User: The target is a helix-turn-helix DNA binding domain protein from Caudoviricetes.

Target sequence: MTQSTSREAYSALGPVLGERQREVLHILQYSPVALCGWDIANKLGVPPNYVSPRIKELVDQGLVSESHRAVYRPTNRKAIYWQAIV

Starting minibinder: QEELTPEQRRMLRSLDRLIRIAEREVRKYGDVTIRKIAYAFVQKGKRLKLVVRAIAYFPDGTVNAFFVNFDKNGEVILVVQLRGPEAEALAAKQ

A model of the two together, with the target as the first chain:
């Protein structure tokens, strides 16, 4: 447990996000509206399972939060809509 | 529309203090000019975090964005730094 503080400091100085995390974050940062995982996957041209773990990681890091929940029209299923912390 | 929970209200009573703590954390990284402080609540499962985001300008002109994560008790649990285009995008927003 004591090592986490030192590692946090070093992590903050070095590479913080992997390439996949940065791709997802970029989409959210440049979007004028909150996006669900399907929106992000479509914009990146990847399967949703590429996106979902990245969203979880970004939420864990405090870079992304839930905006709201709504029906995603193309699938007619409820989804969480995400936003970058700005 | 959205009401603050009792836990959120309690954390916001300390917001000024948390912002000052976040600024102190950020200044550990250099002689920075801190601008555009914002905060957000982030739900992580059943746990609530408050994140303070600070835009920091280094003397050499580079800009970074710092995200200082606080637990419900006001303790820093994680500091994340964005650099490059992501930080510049945040700095440009109004």
């Amino acid at each position: 447990m004591t090592q986490s503080t030192s590692r946090e400091a070093y992590s903050a100085l070095g590479p913080v996000l992997g390439e996949r995390q940065r791709e997802v974050l970029h989409i959210l940062q440049y979007s004028p509206v909150a996006l669900c995982g399907w929106d992000i996957a479509n914009k990146l041209g990847v399967p949703p399972n590429y996106v979902s773990p990245r969203i979880k990681e970004l939420v864990d890091q405090g870079l992304v939060s839930e905006s709201h929940r709504a029906v995603y029209r193309p699938t007619n299923r409820k989804a969480i809509y995400w936003q970058a912390i700005v | 529309q959205e009401e603050l929970t009792p836990e959120q209200r309690r954390m916001l009573r300390s917001l000024d203090r948390l912002i000052r703590i976040a600024e102190r954390e950020v200044r550990k990284y250099g002689d920075v000019t801190i601008r555009k402080i914002a905060y957000a609540f982030v739900q992580k499962g059943k746990r609530l975090k408050l994140v303070v985001r600070a835009i920091a300008y280094f003397p050499d002109g580079t800009v970074n964005a710092f995200f200082v994560n606080f637990d419900k008790n006001g303790e820093v649990i994680l500091v994340v730094q964005l650099r490059g285009p992501e930080a510049e995008a945040l700095a440009a927003k109004q």

Reply: Every structure and every reported effect here comes from computational prediction, not measurement.

User: Round 1 is Arg83Gln + Glu86Gln. The binder's Arg83 rests on target Leu13, and its Glu86 forms a salt bridge with target Arg22. Does this improve complementarity at the interface?

Reply: No, predicted binding worsens, and the variant has no reliable placement on the target. Neutral glutamine cannot keep the salt bridge, a plausible cause, though the two changes are not tested separately.

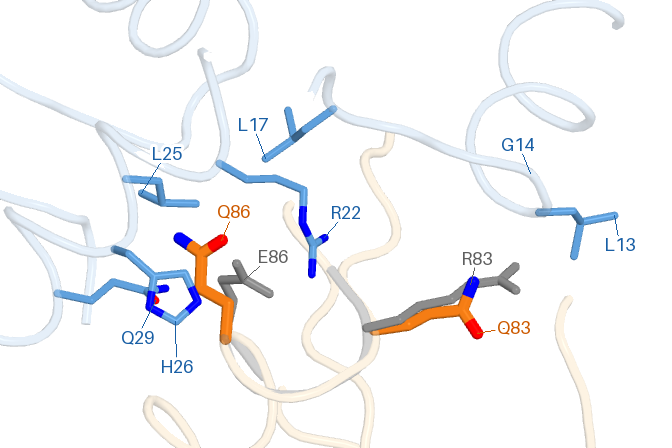
Arg83Gln + Glu86Gln overlaid on the earlier pose, with old side chains gray, new ones orange and target residues, including Leu13 and Arg22, blue. In every panel, a dashed line is a polar contact in that particular model; the text follows the consensus of the predictions, so the two can differ.

User: Round 2 is Asn64His, at a strand position with no consistent target contact. What is the binding consequence?

Reply: None, to judge by the prediction. Histidine makes no lasting contact either, which probably explains the tolerance, although binder Leu82 slips off target Leu25. The starting sequence remains the working design.

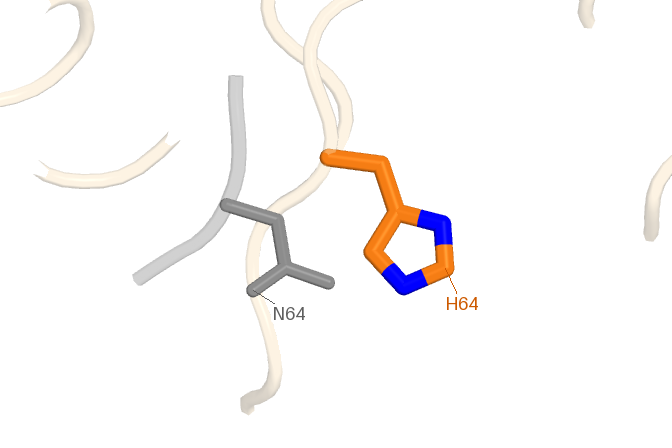
Asn64His, with no target residue near enough to draw.

User: Round 3 is Leu78Trp + Leu82Lys. Leu78 lies against target Gln61, and Leu82 against target Leu17, Leu25 and Leu63. Help, hindrance or neither?

Reply: A predicted hindrance, leaving the binding mode uncertain. Burying lysine's charge among three leucines would be costly, though the bulky tryptophan may contribute too.

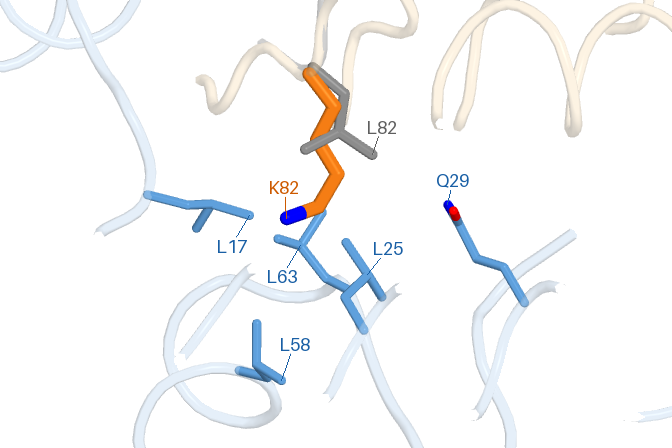
Leu82Lys overlaid on the earlier pose, near target Leu17, Leu25 and Leu63.

User: Round 4 is Leu78His + Glu86Arg, altering the contact with target Gln61 and the salt bridge to target Arg22. Is the fit better?

Reply: No, binding is expected to worsen, and no dependable pose emerges. Arginine would set a positive charge beside Arg22, likely turning attraction into repulsion. The histidine's share is unknown.

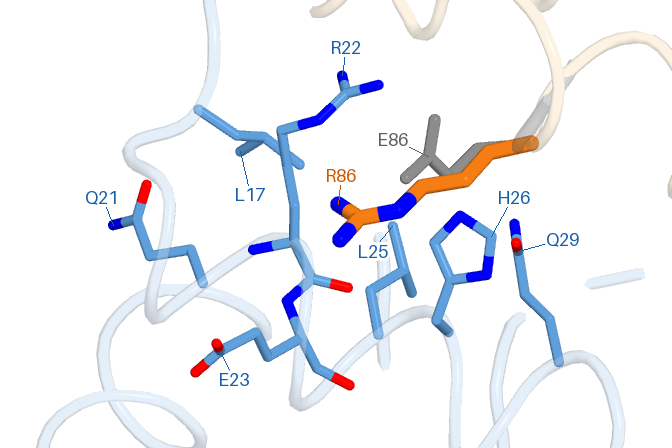
Glu86Arg overlaid on the earlier pose, near target Arg22, Leu25 and His26.

User: Round 5 is Ile77Asp + Leu82Trp. Ile77 grazes target Glu8, while Leu82 meets the three target leucines. A verdict on the effect?

Reply: Decline, in the prediction, with no trustworthy arrangement of the chains. Tryptophan is hydrophobic but may be too large for this patch, and aspartate could repel Glu8 or unsettle its own strand.

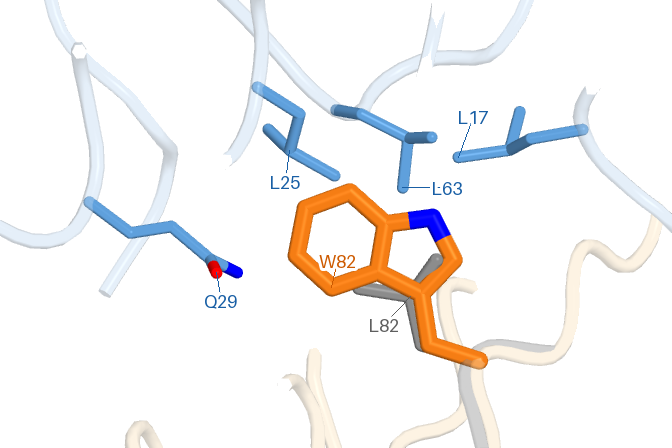
Leu82Trp overlaid on the earlier pose, near target Leu17, Leu25 and Leu63.

User: Round 6 is Val51Arg + Leu78Gln. Val51 sits against target Ile85, and Leu78 against target Gln61. What is your verdict?

Reply: A hindrance, as modelled, and the binder finds no clear position. Both changes trade hydrophobic side chains for polar ones, and a long, charged arginine seems ill suited to the space beside Ile85.

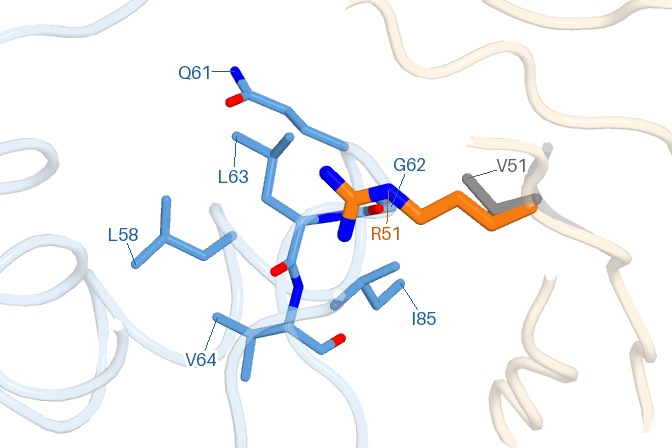
Val51Arg overlaid on the earlier pose, near target Gly62, Leu63 and Ile85.

User: Round 7 is Lys49Arg. Lys49 hydrogen-bonds to the backbone of target Val59 and Asp60. Does complementarity improve?

Reply: No, computed binding worsens, and the pose becomes unreliable. The charge is unchanged, so shape probably matters: lysine's compact amino group may fit these carbonyls at the end of a target helix better than arginine's broad, flat tip.

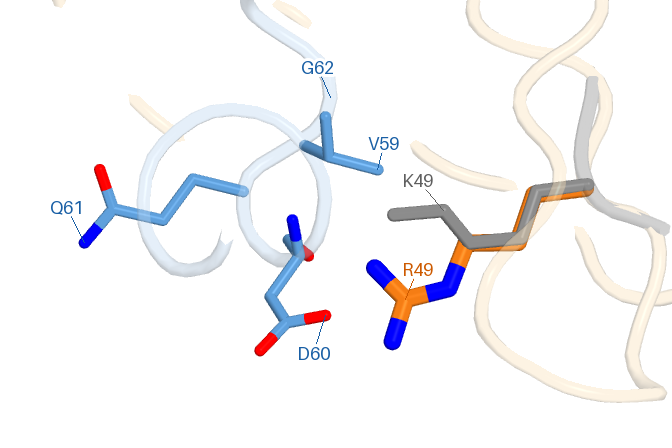
Lys49Arg overlaid on the earlier pose, near target Val59 and Asp60.

User: Round 8 is Tyr29Arg + Gln43His + Leu90Gly. Tyr29 leans on target Leu13, Gln43 brushes target Val59, and Leu90 meets target Val86. The consequence?

Reply: Decline is the prediction, without a settled pose. Glycine removes a hydrophobic contact and tends to loosen helices, while arginine brings charge toward Leu13. Any of the three could be responsible.

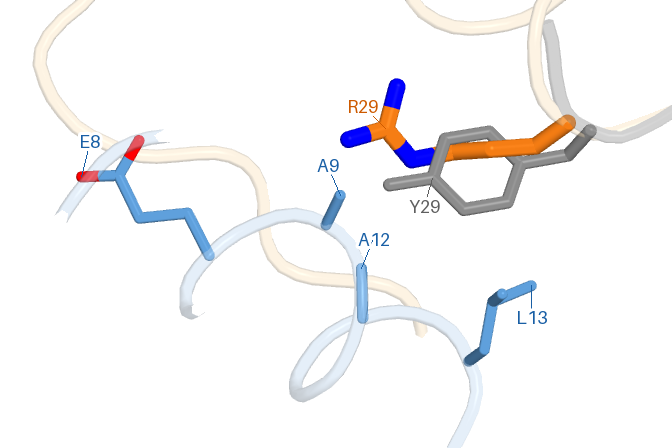
Tyr29Arg overlaid on the earlier pose, near target Ala12 and Leu13.

User: Round 9 is Phe67Lys + Lys93Trp. Phe67 lies on target Leu63 and Ile85. Lys93 hydrogen-bonds to the backbone of target Gln29 and touches target Val86. Does this help, hinder or do neither?

Reply: It is predicted to hinder, and no convincing complex forms. Replacing an aromatic ring with a charge probably spoils the hydrophobic packing, and tryptophan cannot easily mimic lysine's hydrogen bond.

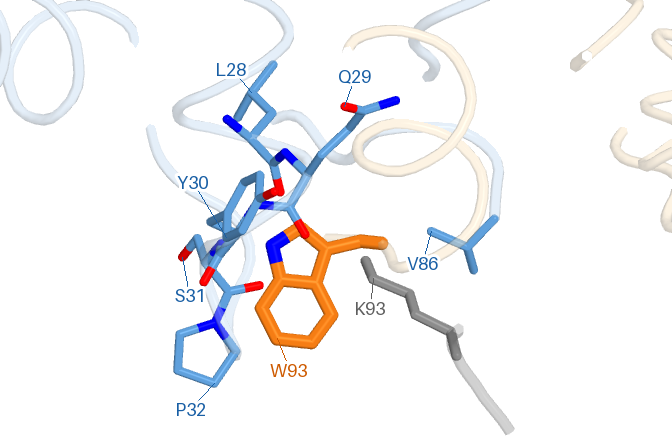
Lys93Trp overlaid on the earlier pose, near target Gln29, Tyr30 and Val86.

User: Round 10 is Gln43Arg + Ala89Val. Gln43 only skims target Val59, and Ala89 sits against target Tyr30. Do the surfaces match better?

Reply: Yes, predicted binding improves, and this becomes the working design. Val89 reaches target Gln29 as well as Tyr30, while Arg43 still only skims Val59 and binder Val51 loses target Ile85. Valine's extra bulk may fill a gap, but neither change is isolated.

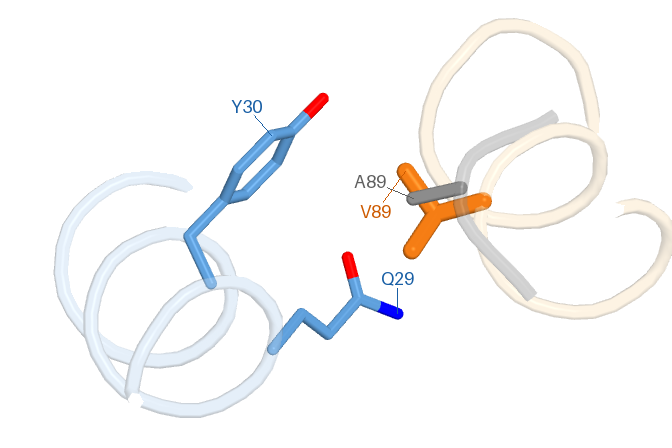
Ala89Val beside target Gln29 and Tyr30.

User: Round 11 is Gln81Phe + Glu86Ile + Lys93His. Gln81 lightly touches target Ser11 and Leu13 through Pro15. Glu86 and Lys93 now both hydrogen-bond with target Gln29, and Lys93 also meets target Val86. One word?

Reply: Decline, and a large one in the prediction, with no reliable pose. Removing two charged helix residues may disrupt the contacts around Gln29, or phenylalanine may crowd the target's loop.

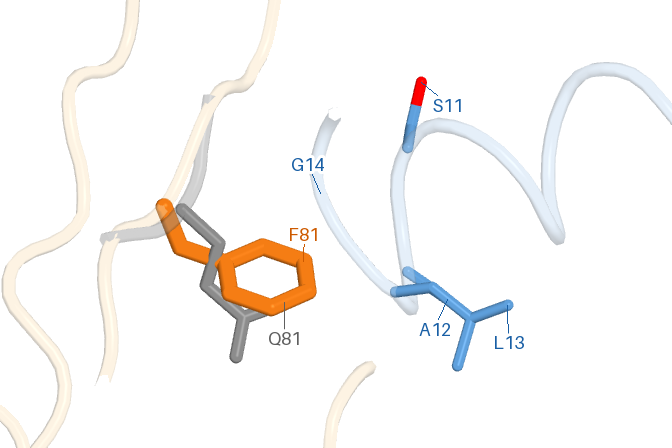
Gln81Phe overlaid on the earlier pose, near target Ser11 through Gly14.

User: Round 12 is Tyr29Phe. In the working design, Tyr29 makes only glancing contact with target Ser11 and Leu13. Your verdict?

Reply: A predicted help, so it is kept. Phe29 merely brushes target Ala9 and Tyr10. Elsewhere, binder Val42 gains target Gly62 and Ile85, and the backbone of Arg43 bonds to target Ser65, while Leu82 loses target Leu25. Dropping the hydroxyl may let the binder settle differently, but the local contacts do not explain the gain.

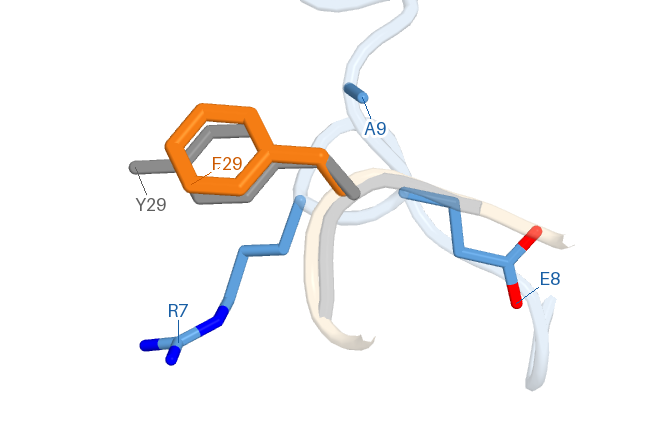
Tyr29Phe, with the old binder overlaid on the new pose, near target Arg7, Glu8 and Ala9.

User: Round 13 is Gln81Pro + Arg83Thr. Gln81 now has no regular target contact, and Arg83 grazes target Val16. Does this improve the fit?

Reply: Yes, modelled binding improves, and both changes carry forward. Thr83 hydrogen-bonds to target Arg22 through its backbone and side chain, while Pro81 has no persistent contact. Binder Leu82 regains target Leu25, and Glu86 bonds to target His26. A small hydroxyl side chain may suit Arg22's surroundings, though proline could also help by stiffening the backbone.

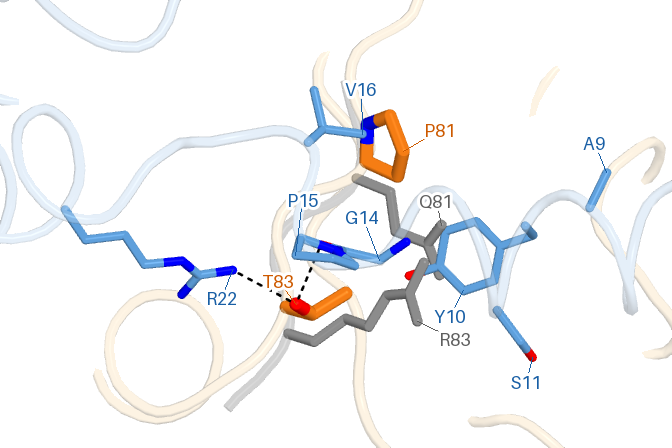
Gln81Pro + Arg83Thr near target Gly14, Pro15, Val16 and Arg22.

User: Round 14 is Arg43His + Lys93Phe. Arg43 now hydrogen-bonds along target Ser65, Glu66 and Ser67, with a salt bridge to Glu66. Lys93 just brushes target Gln29 and Val86. What follows?

Reply: Decline, a steep one by prediction, and the pose is no longer dependable. Shorter, mostly neutral histidine probably cannot sustain that network, though Phe93 may share the blame.

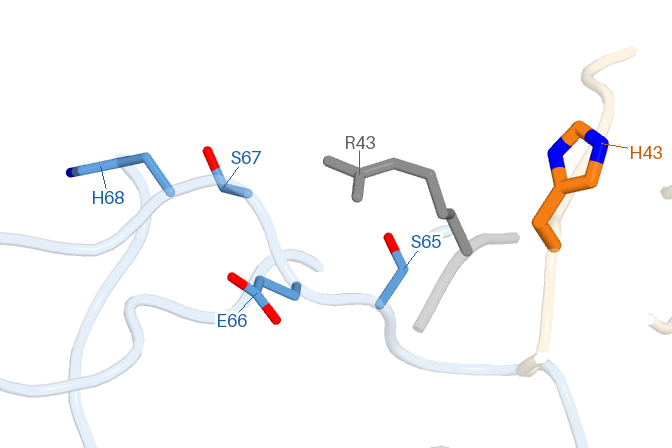
Arg43His near target Ser65, Glu66 and Ser67.

User: Round 15 is Arg53Met. Arg53 lies against target Val86 and hydrogen-bonds to its backbone. Help, hindrance or neither?

Reply: A major hindrance, as computed. Met53 still touches Val86, but the hydrogen bond goes, the binder shifts, and its Val42 loses target Gly62, Ser65 and Ile85. Arginine's polar tip appears to anchor the end of the target chain in a way packing alone cannot.

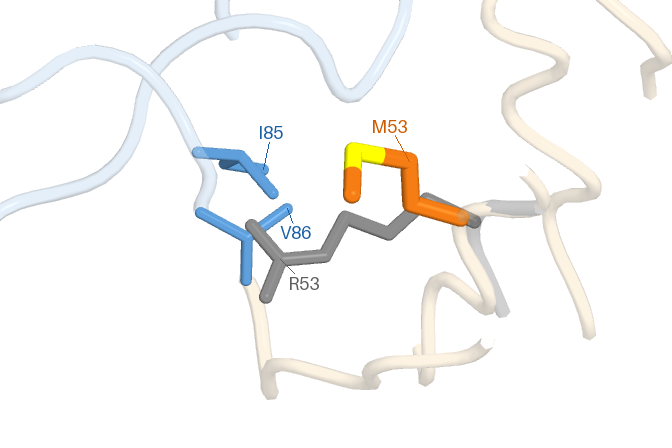
Arg53Met, with the old binder overlaid on the new pose, near target Ile85 and Val86.

User: Round 16 is Lys44Ser + Arg47Asn + Leu90Ile. Lys44 rests on target Trp82, Arg47 has no stable target contact, and Leu90 meets target Val86. Is complementarity better?

Reply: Yes, binding is predicted to improve, making this the working design. Ser44 hydrogen-bonds to target Asp60, Asn47 stays uninvolved, and Ile90 keeps Val86, although binder Leu82 loses target Leu63. The new hydrogen bond is a plausible reason, but the three changes arrive together.

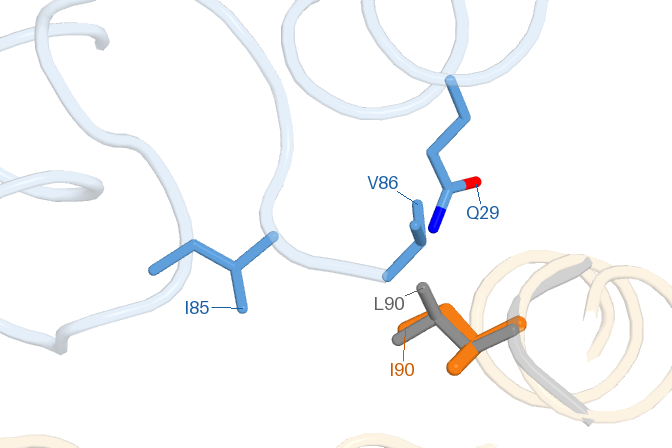
Leu90Ile, with the old binder overlaid on the new pose, near target Gln29, Ile85 and Val86.

User: Round 17 is Leu78Lys. Leu78 now touches target Gly14 and Gln61. A verdict on the consequence?

Reply: None, or very little, in the prediction, so Leu78 stays. Lys78 keeps Gln61 but loses Gly14. Its carbon chain can probably stand in for leucine while the charge points toward solvent.

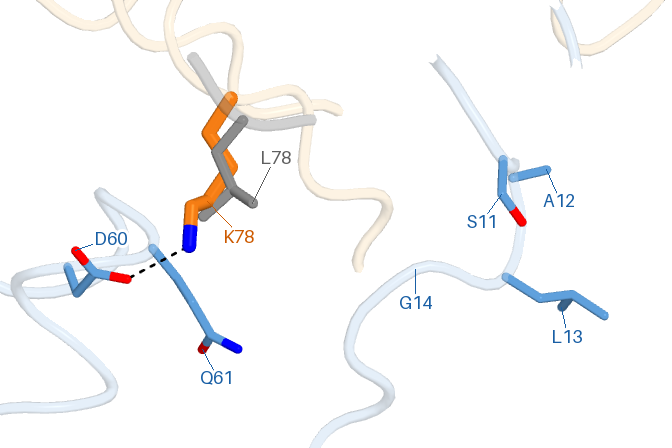
Leu78Lys near target Gly14, Asp60 and Gln61.

User: Round 18 is Leu78Gly + Ile90Ala. Leu78 contacts target Gly14 and Gln61, and Ile90 contacts target Val86. What is the verdict?

Reply: A large predicted hindrance, so neither change is kept. Gly78 has no lasting contact, while Ala90 still reaches Val86. Binder Pro81 and Leu82 pick up target Val16 and Leu17, respectively, without making up the loss. Shrinking both side chains likely thins the packing, and glycine may also weaken the strand.

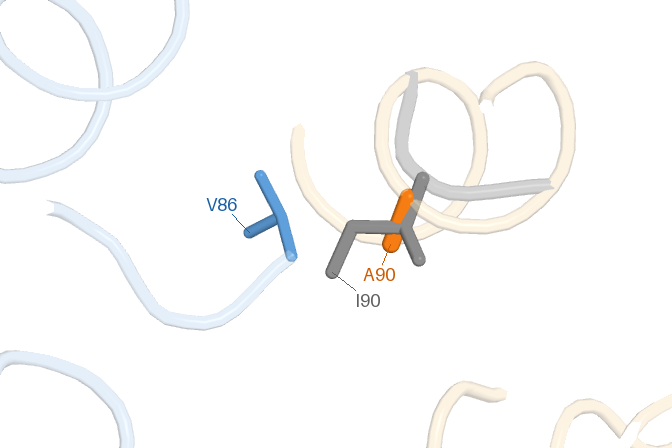
Ile90Ala, with the old binder overlaid on the new pose, beside target Val86.

User: Which design is best overall?

Reply: The one from round 16, carrying Tyr29Phe + Gln43Arg + Lys44Ser + Arg47Asn + Gln81Pro + Arg83Thr + Ala89Val + Leu90Ile. Its predicted binding is far better than the starting design's, and its interface is modelled with confidence.

Final sequence: QEELTPEQRRMLRSLDRLIRIAEREVRKFGDVTIRKIAYAFVRSGKNLKLVVRAIAYFPDGTVNAFFVNFDKNGEVILVVPLTGPEAEVIAAKQ

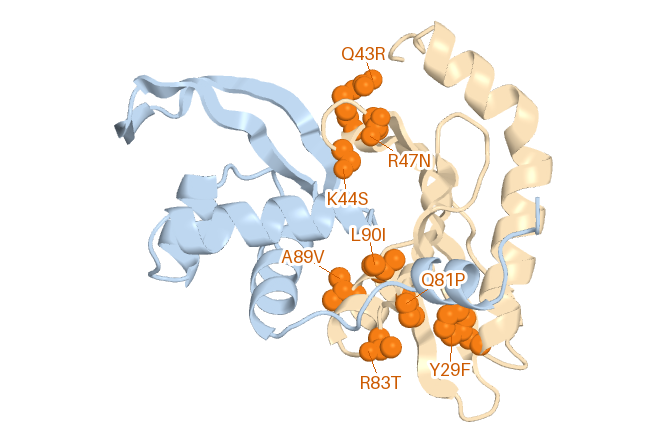
The whole final complex, with the target pale blue, the binder pale orange and side chains that differ from the start as orange spheres.

User: What does this target want from a binder?

Reply: The predictions favor a hydrophobic strand face, with binder Ala40, Phe67, Val80 and Leu82 covering target Ile85, Leu63 and Leu25. Position 78 appears to need some carbon chain against target Gln61, from leucine or lysine. Binder Phe29 and Pro81 meet target Leu13, and Val79 pairs its backbone with the same target segment. On the second binder helix, medium hydrophobic side chains fit: Val89 on target Gln29 and Tyr30, and Ile90 on target Val86.

They also favor specific polar anchors. The clearest, each changed alone, are Lys49 at the backbone of target Val59 and Asp60, and Arg53 at the backbone of target Val86. Binder Ser44 bonds to target Asp60, Asn69 to the backbone of target Gln61, and Glu86 pairs with target Arg22. Arg43 and Thr83 belong to improved designs, though their bonds do not persist in the final model.

The predictions argue against swapping Lys49, even for arginine, or making position 53 nonpolar. Less firmly, since these changes come in combinations, they disfavor removing the acid at 86, placing charge at 51, 67 or 82, putting tryptophan at 82, and stripping back the side chains at 78 and 90.